Engineer: The surface my binder covers is a helical stretch and the neighboring hydrophobic strands of the SMP-LTD domain of Maintenance of mitochondrial morphology protein 1, from Schizosaccharomyces japonicus.

Target: EEESLDWFNVLVAQALSQIRQDAVSDDAALKKLQTLFNGKRKPSFLGPIHIKSISLGQRYPVFSNCRIQAQPDDTNGLRATMDLSLEDDIHFVVNTSAVLNVPRPAFAMLPVSLSVRIVHIRGKLSIYFSQSSKSAKRAYLNFTFDPDFDMGIEIQSLVGSRSKLQDIPKIAHIIETRIRKWFITRCVSPQFQQISIP

Starting 63-residue minibinder: MKPFKEMTPEERKALIERAAKAAKKFQKKNGDMFFRFLDGLAKFFPQNPYLSEFFTNFREAKR

Backbone model:
């Protein structure tokens, strides 16, 4: 009754292996994380954020319960929906500081070092094709997650952090919130990611 | 599943054959839409030799 998605699991495993290899070779993932965390509206109690290292994990997602349907708005459009479960150890180390602004601005700065781990991602994934009709006909592969996804994020202070104040939980919360918001604003319906034909 | 680079060539071929069998079972249930979906998907990953092998094996004519 439930269908094996071994055919899709193998395809994704091959693609993801290549992506991980490419990311290590040019530091692209590290640079994107650096930009994410030093974005707008950084609180005054938080110093500059530096990413020390990144690991993209070694495991592969498992897909199940795939259904393929024609899209109502597109005569030849196809949409595949499936469940995704990834349990892995995607992690990076964050160095920053807790800035004490009492009794005056920048009164003290205490170093903070955090380990950030994304331990699982679970959700319903949709994959569909589309074409641009505006300036040029281009084919796209689109994917998006359903809003009720689950992403497990664990953040803990590393040995050697000098801050022992309540600011460490606040800093960890900011980092977690920015990761979740990034994922939501780029990968979760009604937003989606596109890949064009190479 | 473990990384493909940690598999022997025999292990990889066995896995691809198992995946192709699962794809045919899925095709029997879902018909032409599955074939069209896979054909469309193949266009976006042209440079991976294992994906090319999988698509070729599945696309091989069934009459």
């Amino acid at each position: 009754e439930e269908e094996s998605l071994d055919w899709f699991n193998v395809l994704v495993a091959q693609a993801l292996s290549q992506i991980r290899q490419d990311a290590v070779s040019d530091d692209a993932a590290l640079k994107k994380l650096q930009t994410l965390f030093n974005g707008k509206r950084k609180p005054s109690f938080l110093g500059p954020i530096h990413i020390k290292s990144i690991s993209l994990g070694q495991r592969y997602p498992v897909f199940s319960n795939c259904r393929i349907q024609a899209q109502p708005d597109d005569t030849n459009g196809l949409r595949a929906t499936m469940d995704l479960s990834l349990e892995d150890d995607i992690h990076f180390v964050v160095n920053t500081s807790a800035v004490l602004n009492v009794p005056r601005p920048a009164f003290a700065m205490l170093p903070v070092s955090l380990s950030v781990r994304i331990v699982h991602i679970r959700g319903k994934l949709s994959i569909y094709f589309s074409q641009s009709s505006k300036s040029a006909k281009r084919a796209y592969l689109n994917f998006t997650f359903d809003p009720d996804f689950d992403m497990g994020i664990e953040i803990q202070s590393l040995v050697g952090s000098r801050s022992k104040l309540q600011d460490i939980p606040k800093i960890a919360h900011i980092i977690e919130t920015r990761i979740r918001k990034w994922f939501i604003t780029r990968c979760v319906s009604p937003q989606f990611q596109q890949i064009s034909i190479p | 599943m473990k990384p493909f680079k940690e598999m022997t060539p025999e292990e990889r071929k066995a896995l691809i054959e198992r995946a192709a069998k699962a794809a045919k079972k899925f095709q029997k249930k879902n018909g032409d839409m599955f074939f069209r979906f896979l054909d469309g998907l193949a266009k976006f990953f042209p440079q991976n030799p294992y994906l090319s092998e999988f698509f070729t094996n599945f696309r091989e004519a069934k009459r």

Analyst: All structures and binding effects here are computed, not measured. Each mutant builds on, and is compared with, the best design so far, the reference.

Engineer: Binder Ala22 grazes target Asp6 and Trp7, and Lys43 grazes target Ile197. Do Ala22Ser and Lys43Pro leave affinity intact?

Analyst: No, predicted affinity actually increases, and this becomes the reference. Ser22 hydrogen-bonds to the backbone of Asp6 and Trp7, while Pro43 rests against Ile197. Either could explain the gain.

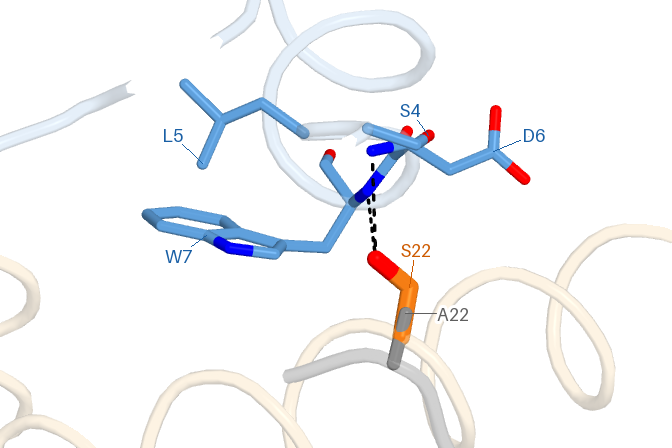
Ala22Ser, old side chain gray and new orange, with target Asp6 and Trp7 in blue. Each close-up shows one of several predicted models, with close polar atoms joined by dashes; the description keeps to bonds found in a majority of the models.

Engineer: Binder Ala19 touches target Trp7 and Val10, and Phe45 touches target Leu11 and Ala15. Should I expect Ala19Met with Phe45Tyr to alter binding?

Analyst: Expect it to stay about the same, so the reference stands. Met19 reaches Leu11, and Tyr45 hydrogen-bonds to the target backbone, but packing lost elsewhere may offset that.

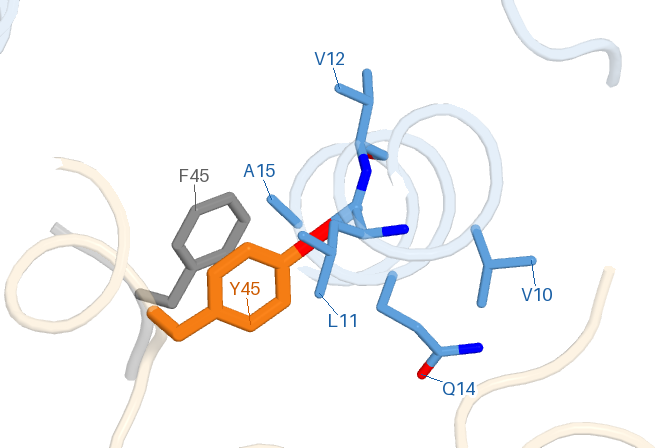
Phe45Tyr beside target Leu11, Val12 and Ala15.

Engineer: Binder Met1 contacts target Val10, Ala13 and Tyr60, and Arg18 forms a salt bridge with target Asp6. Explain what Met1Tyr with Arg18Tyr does.

Analyst: It leaves predicted binding essentially unchanged and isn't kept. Tyr1 adds target Asn9, and Tyr18 hydrogen-bonds to Asp6, perhaps compensating for the salt bridge.

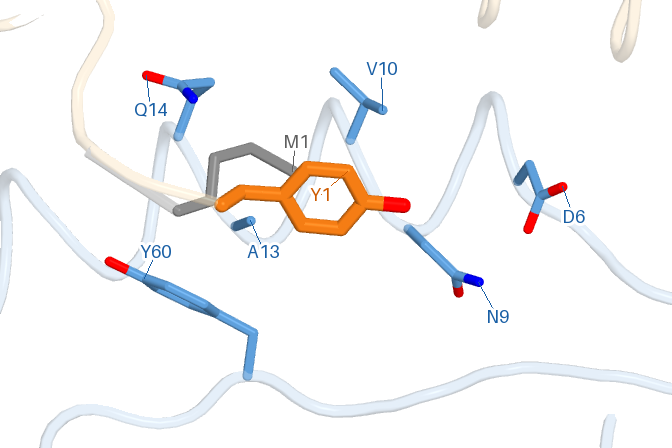
Met1Tyr with target Asn9, Val10, Ala13 and Tyr60.

Engineer: Binder Lys29, Phe34, Arg36 and Pro43 touch target Glu3, Trp7, Leu78 and Ile197, respectively. Sort the combination Lys29His, Phe34Met, Arg36Trp and Pro43Phe: stronger, weaker or no change.

Analyst: Far weaker in the prediction, with no reliable placement on the target. Contacts therefore can't show which change is responsible.

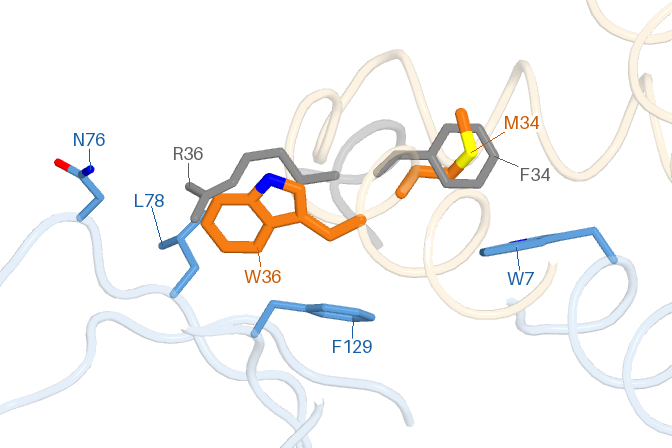
Arg36Trp and Phe34Met near target Trp7 and Leu78, with the old binder overlaid on the new pose.

Engineer: Binder Pro3 lies against target Ser17, and Met7 brushes target Gln14. Do Pro3Gln and Met7Gln leave affinity intact?

Analyst: Yes, predicted affinity is about the same, and the reference stays. Gln3 makes backbone hydrogen bonds with target Gln58 and Tyr60, while Gln7 has no lasting contact. The loop seems to trade one set of contacts for another.

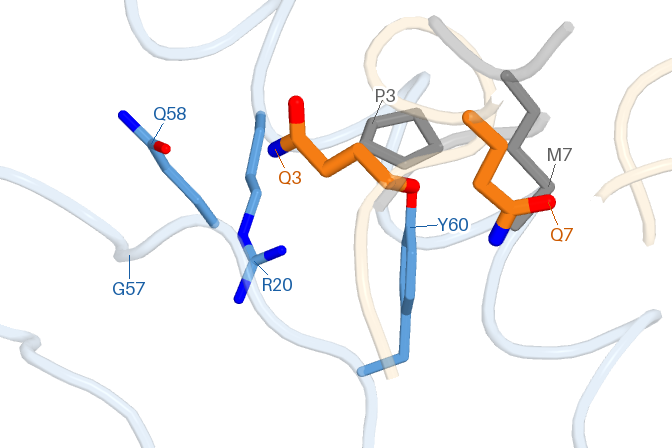
Pro3Gln and Met7Gln with target Gln58 and Tyr60, the old binder overlaid on the new pose.

Engineer: Binder Pro3 meets target Ser17, Ser22 bonds to the target backbone, Arg36 meets target Leu78, and Gly40 skims target Phe129. Should I expect Pro3Phe, Ser22Val, Arg36Phe and Gly40Phe to alter binding?

Analyst: Expect it to be much worse, and no dependable pose emerges. Losing serine's hydroxyl or adding three rings might be responsible, but there are no contacts to check.

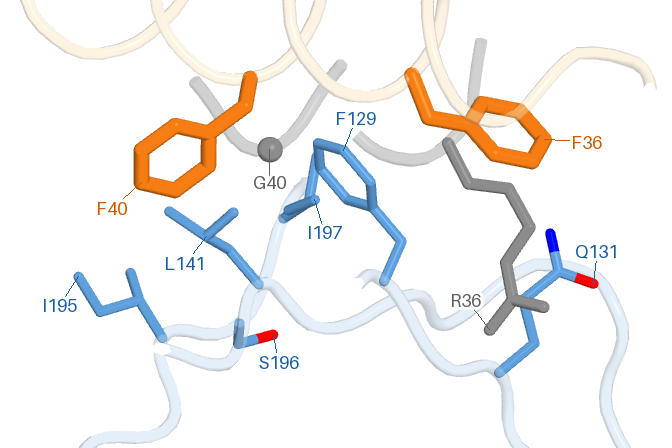
Arg36Phe and Gly40Phe with target Phe129, Leu141 and Ile197, the old binder overlaid on the new pose.

Engineer: Binder Met1 sits on target Val10 and Ala13, and Ser22 on target Asp6 and Trp7. Explain what Met1Ile with Ser22Trp does.

Analyst: It impairs predicted binding. Ile1 shifts to target Asn9 and Val62, and Trp22 to target Glu3 and Ser4. Serine's hydrogen bonds vanish, plausibly part of the cost.

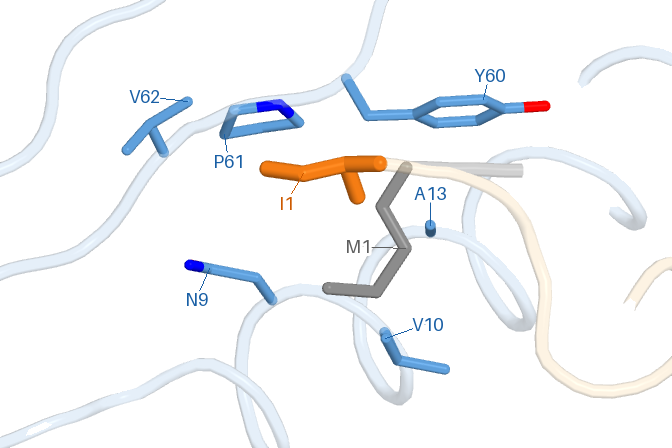
Met1Ile with target Asn9, Tyr60 and Val62, the old binder overlaid on the new pose.

Engineer: Binder Met1, Pro3 and Phe4 cover the target helix from Val10 to Ser17, and Leu41 touches target Trp7, Phe8 and Phe129. Is a mutant with Met1Glu, Pro3Gln, Phe4Glu and Leu41Tyr stronger, weaker or unchanged?

Analyst: Predicted to be far weaker, without a trustworthy pose. Charges and a hydroxyl may suit these largely greasy sites poorly, though that is conjecture.

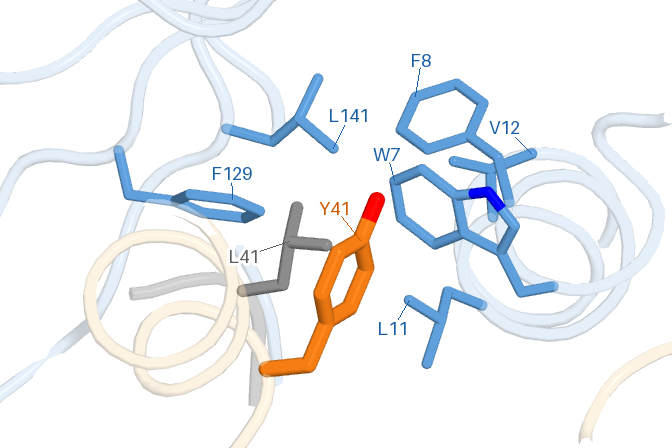
Leu41Tyr among target Trp7, Phe8, Leu11 and Phe129.

Engineer: Binder Phe4 contacts target Gln14, while Pro46 has no regular partner. Do Phe4Trp and Pro46Ala leave affinity intact?

Analyst: No, predicted affinity increases, and both join the reference. Trp4 retains only the backbone hydrogen bond to Gln14, and Ala46 also lacks a partner, so contacts don't explain the gain.

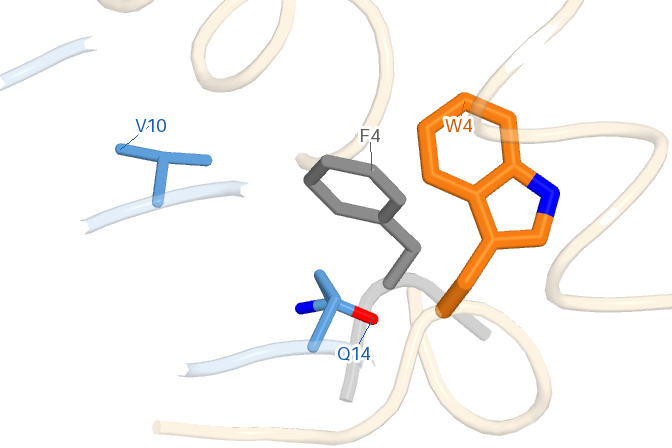
Phe4Trp beside target Val10 and Gln14.

Engineer: Binder Ala23 touches target Trp7, while Arg36 touches target Leu78 and hydrogen-bonds to the target backbone at Asn76. Should I expect Ala23Ile with Arg36Trp to preserve binding or change it?

Analyst: Change it, much for the worse in the prediction. Ile23 still meets Trp7, and Trp36 spreads over target Ile68, Leu78, Ala80 and Phe129. However, the Asn76 bond and the salt bridges to target Glu3 and Asp6 disappear, suggesting that the added bulk displaces the binder.

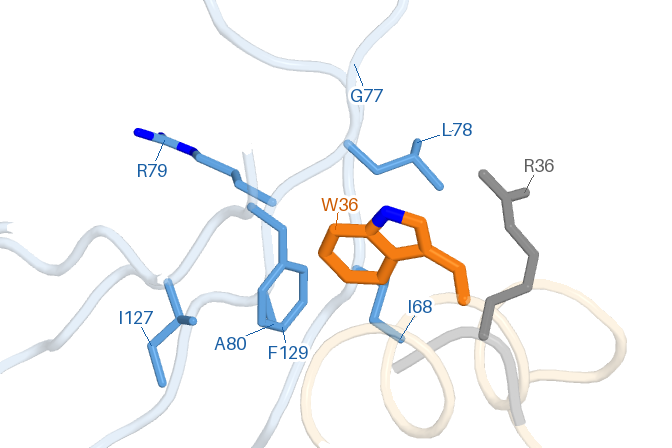
Arg36Trp with target Ile68, Leu78, Ala80 and Phe129.

Engineer: Binder Met33 spans target Ile68 and Leu78, and Phe45 spans target Leu11 and Ala15. Explain what Met33Leu with Phe45Tyr does.

Analyst: It greatly impairs modelled binding. Leu33 keeps only Ile68, and Tyr45 only Leu11. Since an earlier mutant tolerates Tyr45, I suspect the shorter, branched leucine.

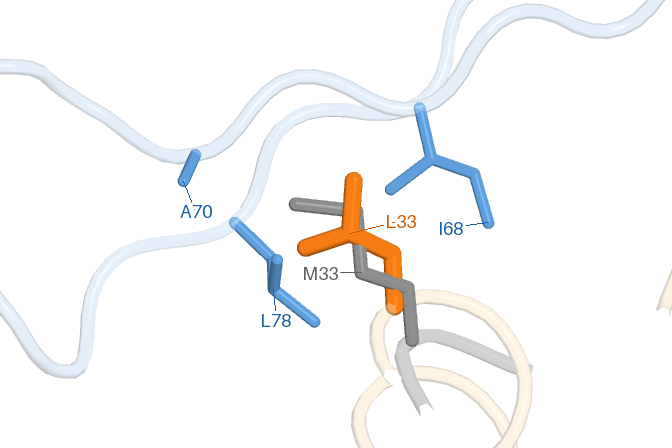
Met33Leu beside target Ile68, Ala70 and Leu78.

Engineer: Binder Gly40 just reaches target Phe129, and Phe45 again lies on target Leu11 and Ala15. Sort Gly40Glu with Phe45Tyr: stronger, weaker or no change.

Analyst: A far weaker predicted binder. Glu40 presses against Phe129, and Tyr45 touches only Leu11. Putting a carboxylate on a hydrophobic patch is probably costly.

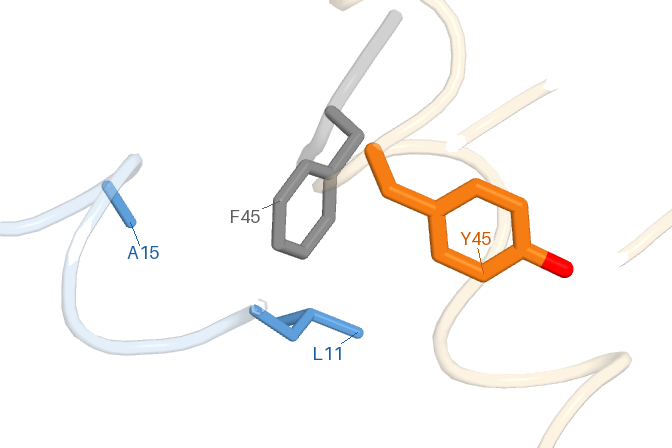
Phe45Tyr with target Leu11 and Ala15.

Engineer: Binder Ala19 and Ala23 touch target Trp7, Phe45 touches target Leu11 and Ala15, and Ser52 has no stable contact. Do Ala19Met, Ala23Gly, Phe45Tyr and Ser52Gly leave affinity intact?

Analyst: Predicted affinity rises slightly, and all four enter the reference. Met19 adds Leu11, and Tyr45 hydrogen-bonds to that residue's backbone while keeping Ala15. Gly23 hardly reaches Trp7, and Gly52 has no partner. The glycines might help the larger side chains settle, but nothing isolates that.

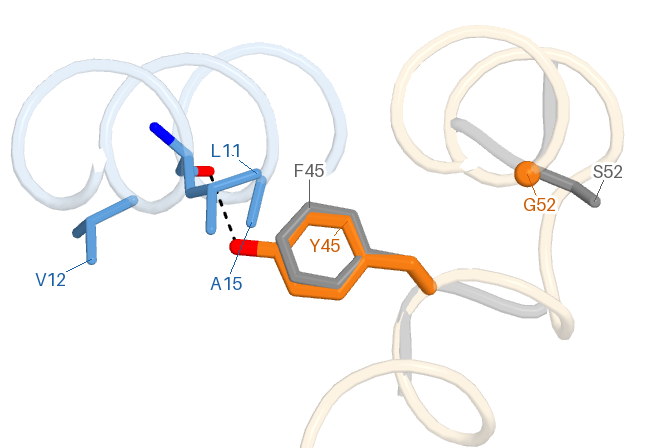
Phe45Tyr and Ser52Gly with target Leu11, Val12 and Ala15.

Engineer: Binder Trp4 and Glu6 hydrogen-bond to target Gln14 and Gln21, respectively. Phe44 covers the target strands around Leu141 and Ile197, and Phe54 covers target Val10, Leu11 and Gln14. Should I expect Trp4Tyr, Glu6Asp, Phe44Leu and Phe54Met to alter binding?

Analyst: Expect it to remain roughly intact, so the reference stays. Tyr4 keeps the backbone bond, Asp6 scarcely reaches Gln21, Leu44 holds Leu141 and Ile197, and Met54 holds Gln14. Smaller hydrophobic side chains may suffice at 44 and 54.

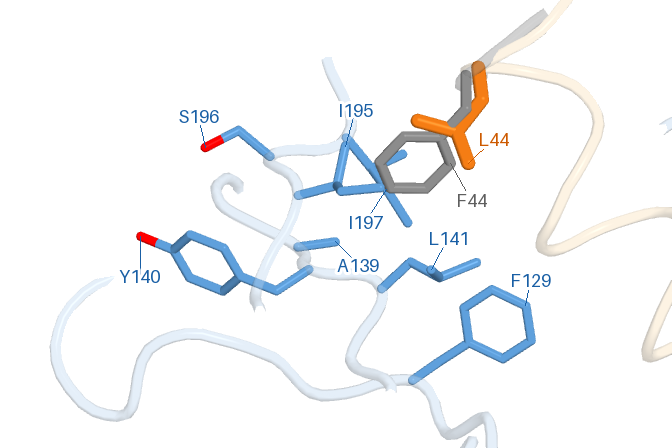
Phe44Leu with target Tyr140, Leu141 and Ile197.

Engineer: Which design is best overall?

Analyst: The one carrying Phe4Trp, Ala19Met, Ala22Ser, Ala23Gly, Lys43Pro, Phe45Tyr, Pro46Ala and Ser52Gly, predicted to bind far better than the start: MKPWKEMTPEERKALIERMAKSGKKFQKKNGDMFFRFLDGLAPFYAQNPYLGEFFTNFREAKR

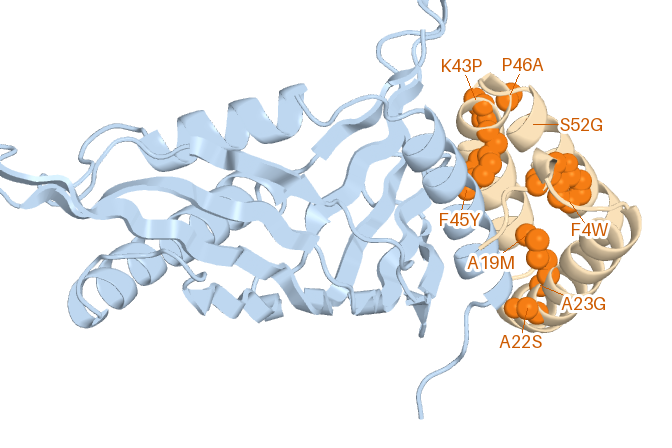
The final complex, target pale blue and binder pale orange, with side chains that differ from the start as orange spheres.

Engineer: What does this target want from a binder?

Analyst: The predictions favor hydrophobic cover in two areas. Binder Met19, Phe26, Phe34, Leu38 and Tyr45 surround target Trp7 and Leu11, while binder Met33, Phe37, Leu41, Pro43 and Phe44 line the strands. Binder Arg18 and Lys29 pair with acidic target residues, though tyrosine appears tolerated at 18, as are several changes in the opening loop.

They also favor a small hydrogen-bond donor at binder position 22, little bulk at 23 and 40, and methionine's reach at 33. They disfavor aromatics at 36 and, less clearly, tyrosine at 41. Every mutant combines changes, so each preference remains an inference.